The surface this nanobody covers is a patch of strands and loops near the C-terminal end of its target, a ricin B lectin domain-containing protein (the sequence may be just one domain of it). All structures and binding outcomes here come from computer prediction, not from experiment.

Target sequence: MFNKPYFLILNLAVGGYWPGDPDGNTVFPQQLVVDHVSVTTGDSPAGRAIRGLAGKCVDVAGANTANGTAVQLYDCNGTSAQNWTVGSDGTVRALGKCLDVASGGTADGTPVQLWDCNGSAAQKWVVTGARDIVNPQADKCLDVTGNSSANATRLQIWTCTGAANQKWTVG

Starting nanobody: DVQLQESGGGLVQAGGSLRLSCAASGSLSSFFRVGWWRQAPGKEREFVARINFLGITTLADSVKGRFTISIDSAENTLALQMNRLKPEDTAVYYCFADDSEEYWGQGTQVTVSS

Folding the sequences together gives this model.
């Protein structure tokens, strides 16, 4: 069995088991043990805050992992709801899911949400030297709706204007 | 070190046309976005037009239907064709590009007389 020092030193989330899935104790050709569920190698560093308007952070509302959960501006609080990994595959991830342009929309005002990572263009982002976070398919910037710095203000995509409500610092 | 140099500015009467060019010391195709901003006296710099690396173009509402942005790959130049110019288009026009850094040209003056 594998209860010896065979394991990697990396942060592996080996589930047995993903929380919420109850298999009982089974033995397969792909054996288990207190394991679960996604292995990432040579991958990104620890997640980071994304800071923007009024020094506030990109935040997953209520730390809720349901698909379609609002992504918003909120006071920086160091929680996992504000812990984003910018992946080399163009994704921006928190809570195991992706920053997503709702329904793959390209119009100004299309909301941004948390959604299962699916490889689509709605989940591709570029952090530019101008401090924009751009969805290339829409050619639009991550934008704080209405230039409002109030907590829980939804994020959206909008034509890149260079304004402060579209400027972000990762880290 | 990337250098951007604008040319083609000048004085033109309202209703006229002008073509701006921007030459880059590095390949324009290597940037995430290339485009044009402008700044009128006493005003904030404002977006005019942009092309991203997927070839998608975006124009400001104030210039849609009048301006066209393009890249000449053979000459490695970014162009802005400006038609039906209005006095409100008077400004210094700046070439812009970004990748992990941002780059700006020195600007070229466009003056539209009534």
């Amino acid at each position: 069995m594998f209860n010896k020092p065979y394991f990697l030193i990396l942060n592996l989330a080996v589930g047995g088991y993903w929380p919420g899935d109850p298999d009982g104790n089974t033995v397969f050709p792909q054996q288990l043990v207190v394991d679960h569920v996604s292995v990432t190698t040579g991958d990104s560093p620890a997640g980071r805050a994304i800071r923007g308007l009024a020094g506030k952070c990109v935040d997953v509302a209520g730390a809720n992992t349901a698909n379609g959960t609002a992504v918003q501006l909120y006071d920086c609080n160091g929680t996992s709801a504000q812990n984003w990994t910018v992946g080399s595959d163009g994704t921006v991830r928190a809570l195991g899911k992706c920053l997503d342009v709702a329904s793959g929309g390209t119009a100004d005002g299309t909301p941004v949400q948390l959604w299962d990572c699916n490889g689509s263009a709605a989940q591709k982002w570029v952090v530019t030297g101008a401090r924009d976070i751009v969805n290339p398919q829409a050619d639009k910037c991550l934008d704080v709706t209405g230039n409002s710095s109030a907590n829980a203000t939804r994020l959206q995509i909008w034509t890149c204007t260079g304004a402060a409500n579209q400027k972000w610092t990762v880290g | 070190d990337v250098q951007l140099q604008e040319s083609g500015g000048g004085l033109v009467q309202a209703g006229g046309s002008l073509r701006l060019s921007c030459a880059a010391s590095g390949s324009l195709s290597s940037f995430f976005r290339v485009g044009w901003w402008r700044q009128a006296p006493g005003k904030e710099r404002e977006f005019v037009a942009r092309i991203n690396f997927l070839g998608i173009t975006t124009l400001a509402d104030s210039v849609k239907g009048r301006f066209t942005i393009s890249i000449d790959s053979a000459e490695n130049t970014l162009a802005l064709q400006m038609n039906r110019l209005k006095p409100e288009d008077t400004a210094v026009y700046y070439c812009f590009a970004d990748d992990s850094e941002e780059y700006w040209g020195q600007g070229t003056q466009v003056t539209v007389s009534s």

Residues are numbered sequentially along each chain, with no antibody numbering scheme. Every substitution is in the nanobody and is made on the template, the best design so far, against which it is judged.

What happens when the starting design takes D99H+E101G in CDR3?

Prediction: The design scores far below the template, and no reliable binding pose emerges. In the template, D99 makes a backbone-to-backbone hydrogen bond with target G129, which E101 only grazes. Both substitutions remove a negative charge, and their effects cannot be separated.

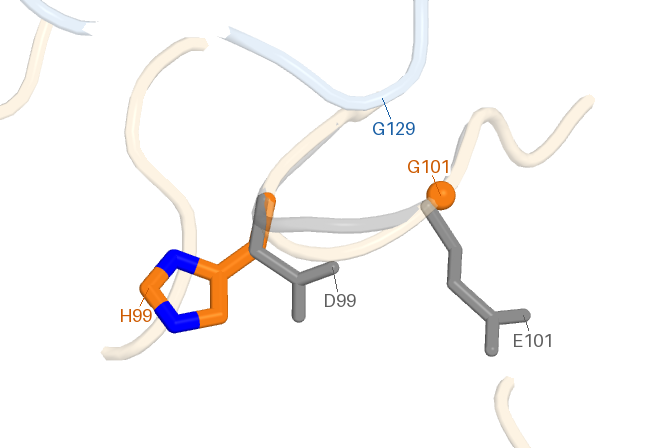
D99H+E101G is overlaid on the template's pose near target G129, with old side chains gray, new ones orange and target residues blue. The close-ups each come from a single predicted structure, whose polar contacts are dashed; the text follows the consensus of the predictions, so the two can differ.

How does R33S+D98M, spanning CDR1 and CDR3, fare?

Prediction: Affinity is expected to fall sharply, and the binder's placement becomes uncertain. R33 forms a salt bridge with target D132, and both R33 and D98 hydrogen-bond to target T128. Serine is short and uncharged, and methionine is a poor hydrogen-bond partner, so the pair probably dismantles this polar network.

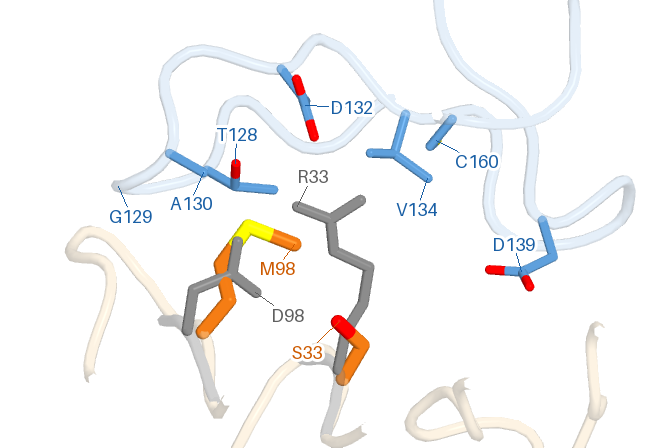
R33S+D98M is overlaid on the template's pose near target T128, D132 and V134.

What does S100Y do in CDR3?

Prediction: The modelled interface improves greatly, and this design becomes the template. Tyrosine only brushes target G129, just as serine did, while binder F32 gains packing against target T128. The ring may help by settling the nearby loops, since its own contact does not explain the gain.

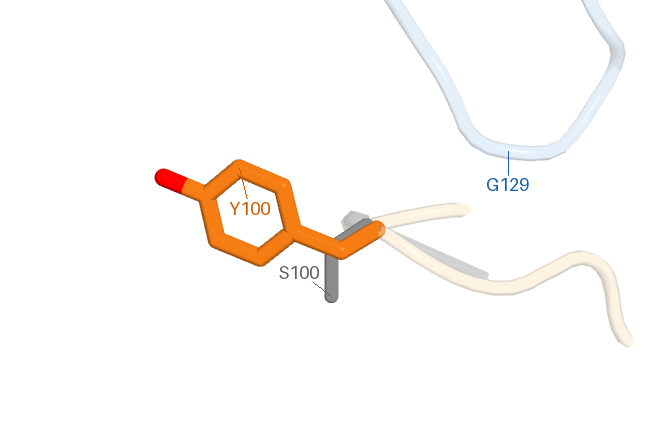
S100Y is shown near target G129, with the old binder overlaid on the new pose.

What follows from F53L+I56L in CDR2?

Prediction: The pair is predicted to destabilize the complex strongly, so the template stays. L53 still packs against target P136 and also reaches V126, while L56 keeps the contact with target Q137. Elsewhere, binder W37 loses target G162 and binder F96 loses target A130. Changed side-chain shapes may alter how the whole binder sits.

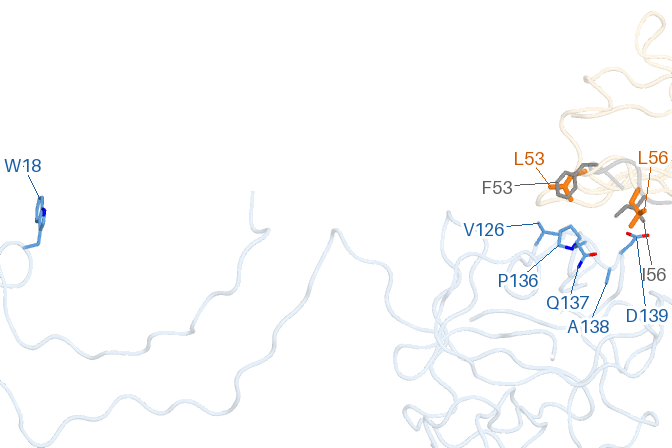
F53L+I56L is shown with target V126, P136 and Q137.

How does R33V+D99H compare with the template?

Prediction: It scores far lower. Valine makes no steady target contact, giving up arginine's bonds to target T128 and D132 and its packing on V134. H99 keeps the backbone bond to target G129, but the pose shifts: binder D98 gains bonds to the backbone of target G129 and A130, while binder W37 and F96 lose their packing on G162 and A130. The new bonds apparently fail to compensate.

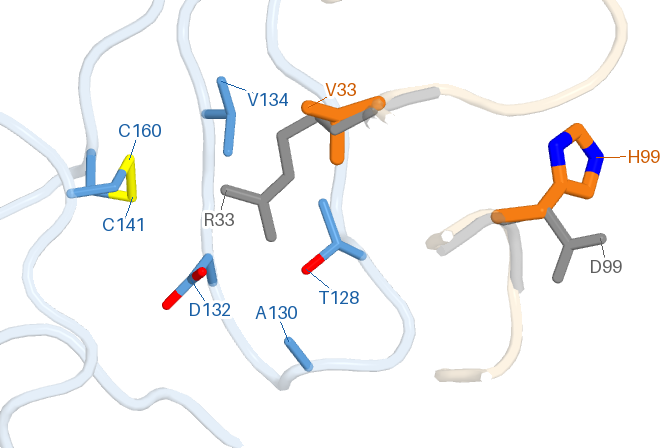
R33V+D99H is shown with target T128, D132 and V134.

What is the effect of R33N+E102Y?

Prediction: The modelled interface deteriorates badly, leaving no dependable pose. Asparagine can hydrogen-bond but lacks the reach and charge that arginine offers target D132. Tyrosine also puts a bulky ring where E102 rests against target A130, so either substitution could be responsible.

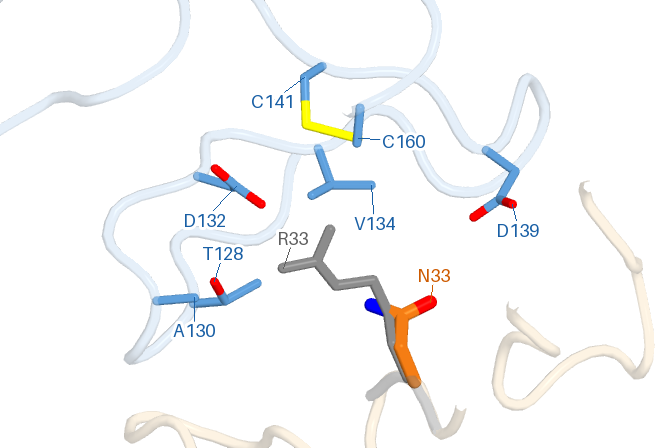
R33N is overlaid on the template's pose near target T128, D132 and V134.

What happens with D98N in CDR3?

Prediction: A large drop in affinity is expected. D98 hydrogen-bonds to target T128 and packs against it, whereas N98 hardly reaches it. The pose shifts, binder F32 and R33 lose their contacts with T128, and R33 gains a salt bridge to target D139 while losing packing on D132. Because the two side chains are nearly the same size, aspartate's charge or hydrogen-bonding pattern probably organizes this region.

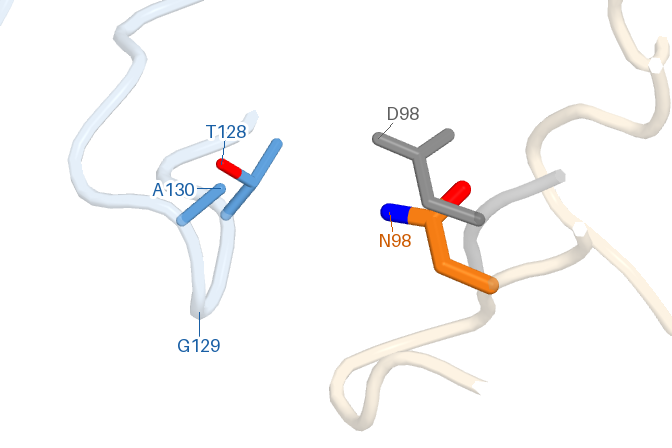
D98N is shown with target T128, G129 and A130.

How does F31K+R50N, spanning CDR1 and CDR2, perform?

Prediction: It scores above the template and replaces it, carrying S100Y along. Position 31 has no steady target contact before or after. N50 hydrogen-bonds to target D139, replacing arginine's salt bridge there and giving up packing on target C160. A compact polar group may fit well beside binder N52 and T58, which also bond to D139, but neither substitution can be credited alone.

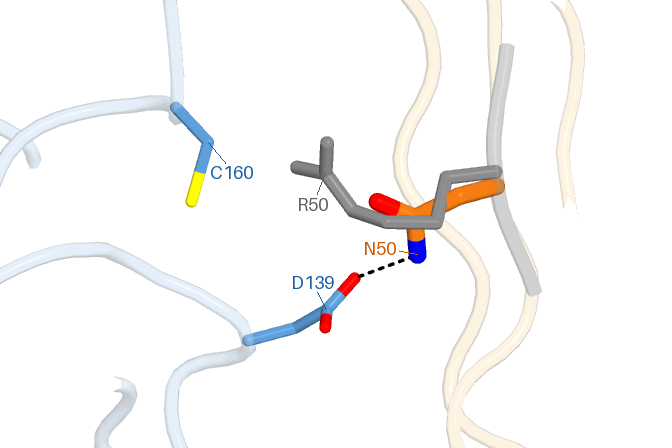
R50N is shown with target D139 and C160.

What does T58K+E102D do to the complex?

Prediction: It is predicted to destabilize the complex severely, and no convincing pose is found. In CDR2, lysine replaces the short hydroxyl side chain that bonds to target D139, and may be too long despite its complementary charge. In CDR3, aspartate shortens the side chain lying against target A130. Either could account for the loss.

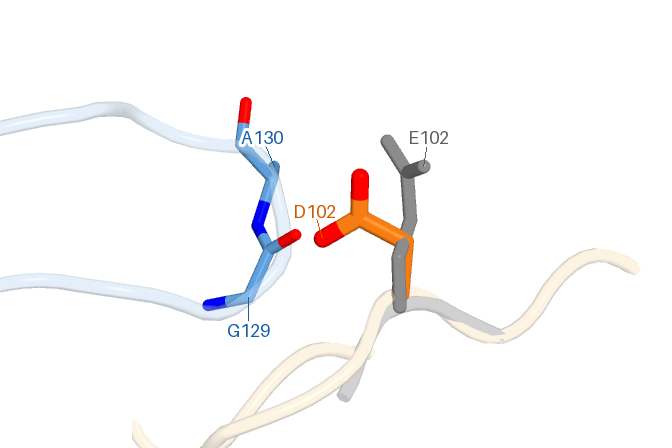
E102D is overlaid on the template's pose near target G129 and A130.

What about R33S by itself?

Prediction: The design falls far below the template in score, without a reliable pose. Arginine's contacts with target T128, D132 and V134 probably depend on both its length and its charged tip. Serine has neither, and here there is no second substitution to share the blame.

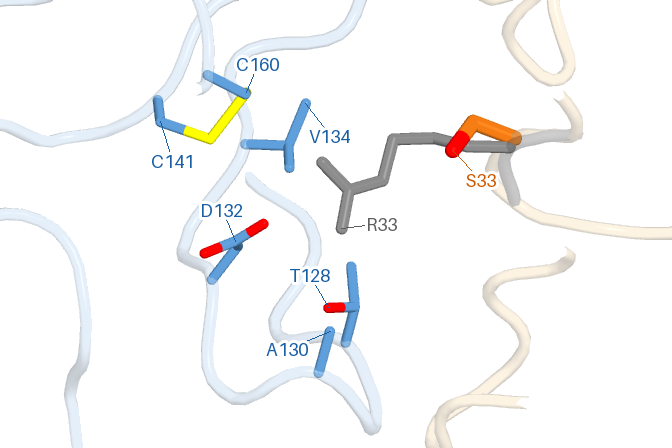
R33S is overlaid on the template's pose near target T128, D132 and V134.

How does F32H in CDR1 turn out?

Prediction: The modelled interface deteriorates markedly. Phenylalanine packs against target V126 and T128, while histidine keeps only V126. The smaller, more polar ring seems unable to cover both.

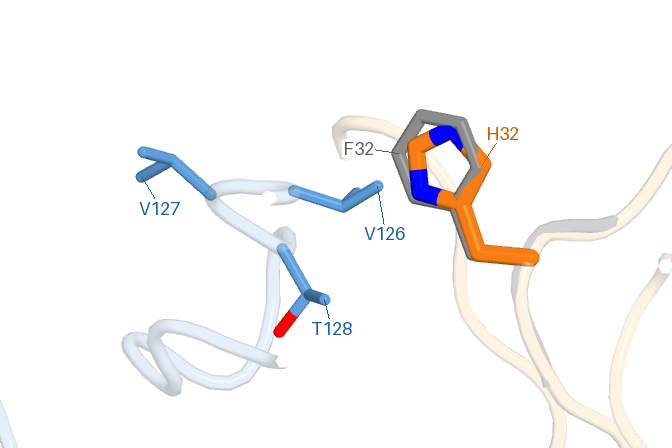
F32H is shown with target V126, V127 and T128.

What comes of D98L?

Prediction: Leucine is expected to reduce affinity greatly, and the pose becomes uncertain. Its side chain branches like aspartate's but cannot hydrogen-bond to target T128. Together with D98N, this suggests that the carboxylate matters more than the shape.

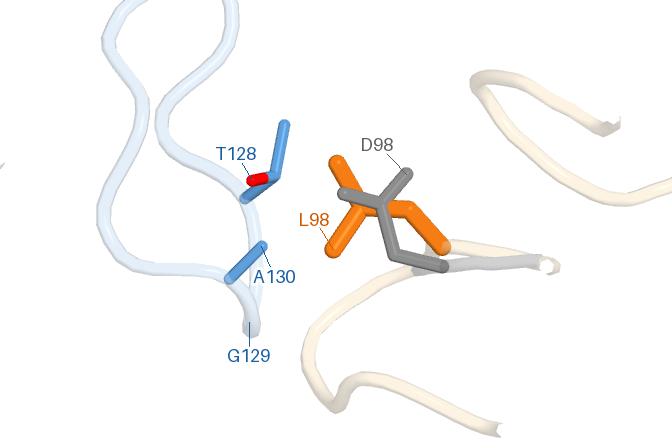
D98L is overlaid on the template's pose near target T128, G129 and A130.

How does L54H in CDR2 compare?

Prediction: It scores far below the template and yields no trustworthy pose. L54 packs against the nonpolar ring of target P136, a contact that a flat, polar histidine may be unable to reproduce.

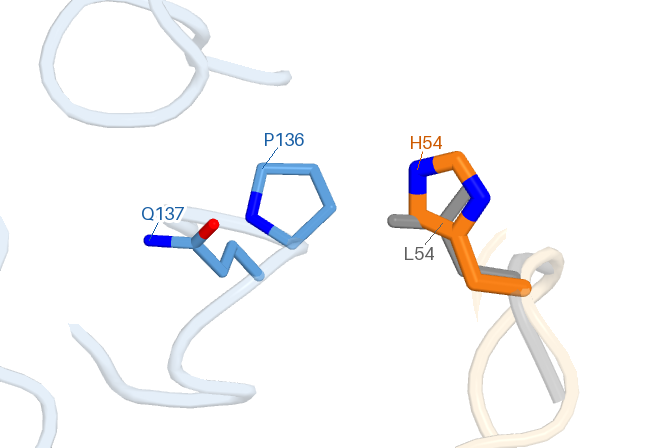
L54H is overlaid on the template's pose near target P136 and Q137.

What is the result of L54F+T58V?

Prediction: Strong destabilization of the complex is predicted, with the binder's position unresolved. Phenylalanine is nonpolar but bulkier than the leucine against target P136. Valine mimics threonine's shape without the hydroxyl that bonds to target D139. Crowding, the missing bond or both could be the cause.

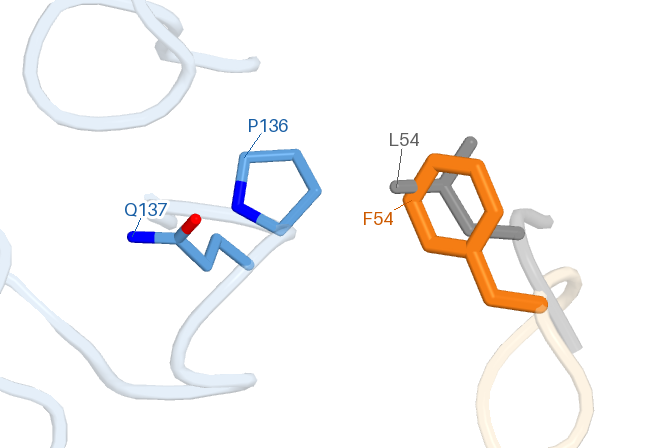
L54F is shown with target P136 and Q137.

Where does F32L leave the design?

Prediction: Expected affinity drops steeply, and no dependable pose remains. Leucine is hydrophobic but lacks the broad ring that spans target V126 and T128. With F32H, this suggests that the site needs both size and nonpolar character.

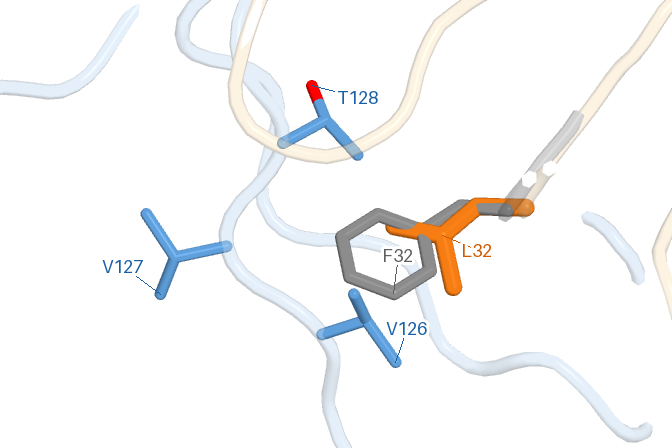
F32L is shown with target V126, V127 and T128.

What does D99F do?

Prediction: The modelled interface deteriorates sharply, and the binder cannot be placed with confidence. D99 bonds to target G129 through its backbone, which phenylalanine could in principle also do, so the contacts do not explain the loss.

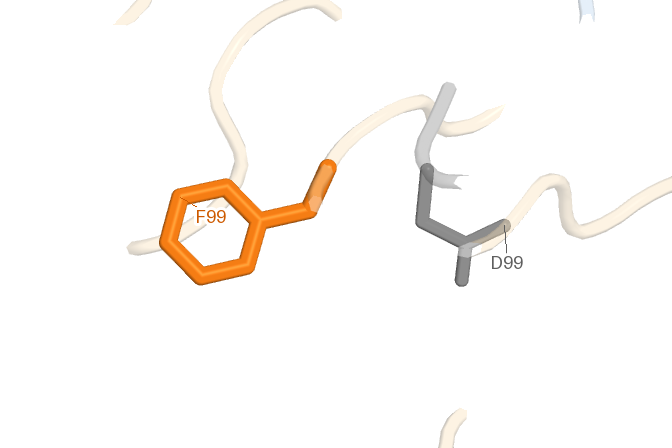
D99F is shown, with no target residue close enough to draw.

And how does D99N fare?

Prediction: This design also scores far below the template and lacks a reliable pose. Asparagine is close to aspartate in size, so bulk is an unlikely explanation. The negative charge may support the CDR3 shape that presents the backbone to target G129.

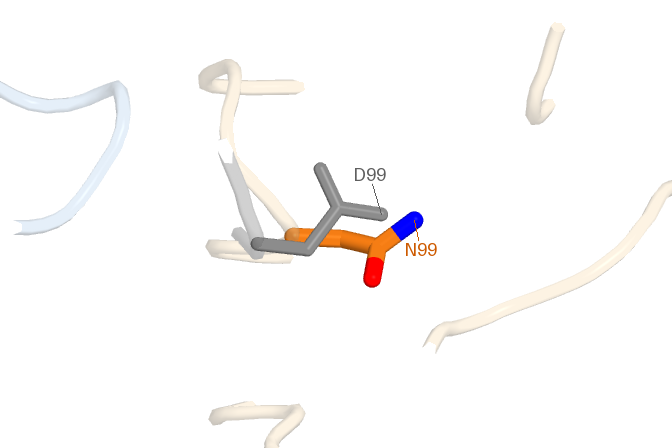
D99N is overlaid on the template's pose, with no target residue close enough to draw.

The best design overall carries F31K+R50N+S100Y. It scores far above the starting nanobody, and its interface is modelled with confidence.

Final nanobody: DVQLQESGGGLVQAGGSLRLSCAASGSLSSKFRVGWWRQAPGKEREFVANINFLGITTLADSVKGRFTISIDSAENTLALQMNRLKPEDTAVYYCFADDYEEYWGQGTQVTVSS

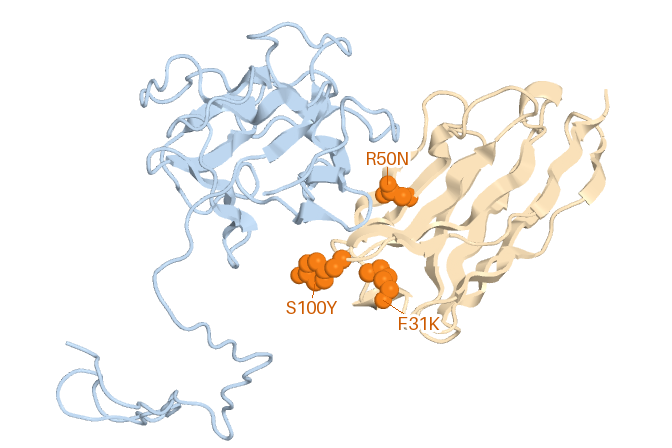
The final complex shows the target in pale blue, the binder in pale orange and the F31K+R50N+S100Y side chains as orange spheres.

Against this target, the predictions favor a long, positive R33 for target D132, an acidic D98 for target T128, and a large nonpolar ring, F32, across target V126 and T128. In CDR3 they also favor aspartate at 99 and tyrosine at 100, beside target G129, probably for indirect reasons.

Around target D139, the favored design uses compact, neutral hydrogen-bonding side chains, N50, N52 and T58, although none was changed alone. Its hydrophobic F53, L54 and I56 cover target P136 and Q137. F96 and E102 rest on target A130, and the framework aromatics W37 and F47 pack against the target loop from T159 to G162.

The predictions argue against removing the charges at binder positions 33, 98 and 99, shrinking the ring at 32, or putting a polar ring at 54. Even seemingly conservative substitutions, such as aspartate to asparagine or phenylalanine to leucine, can carry a large predicted cost on this surface.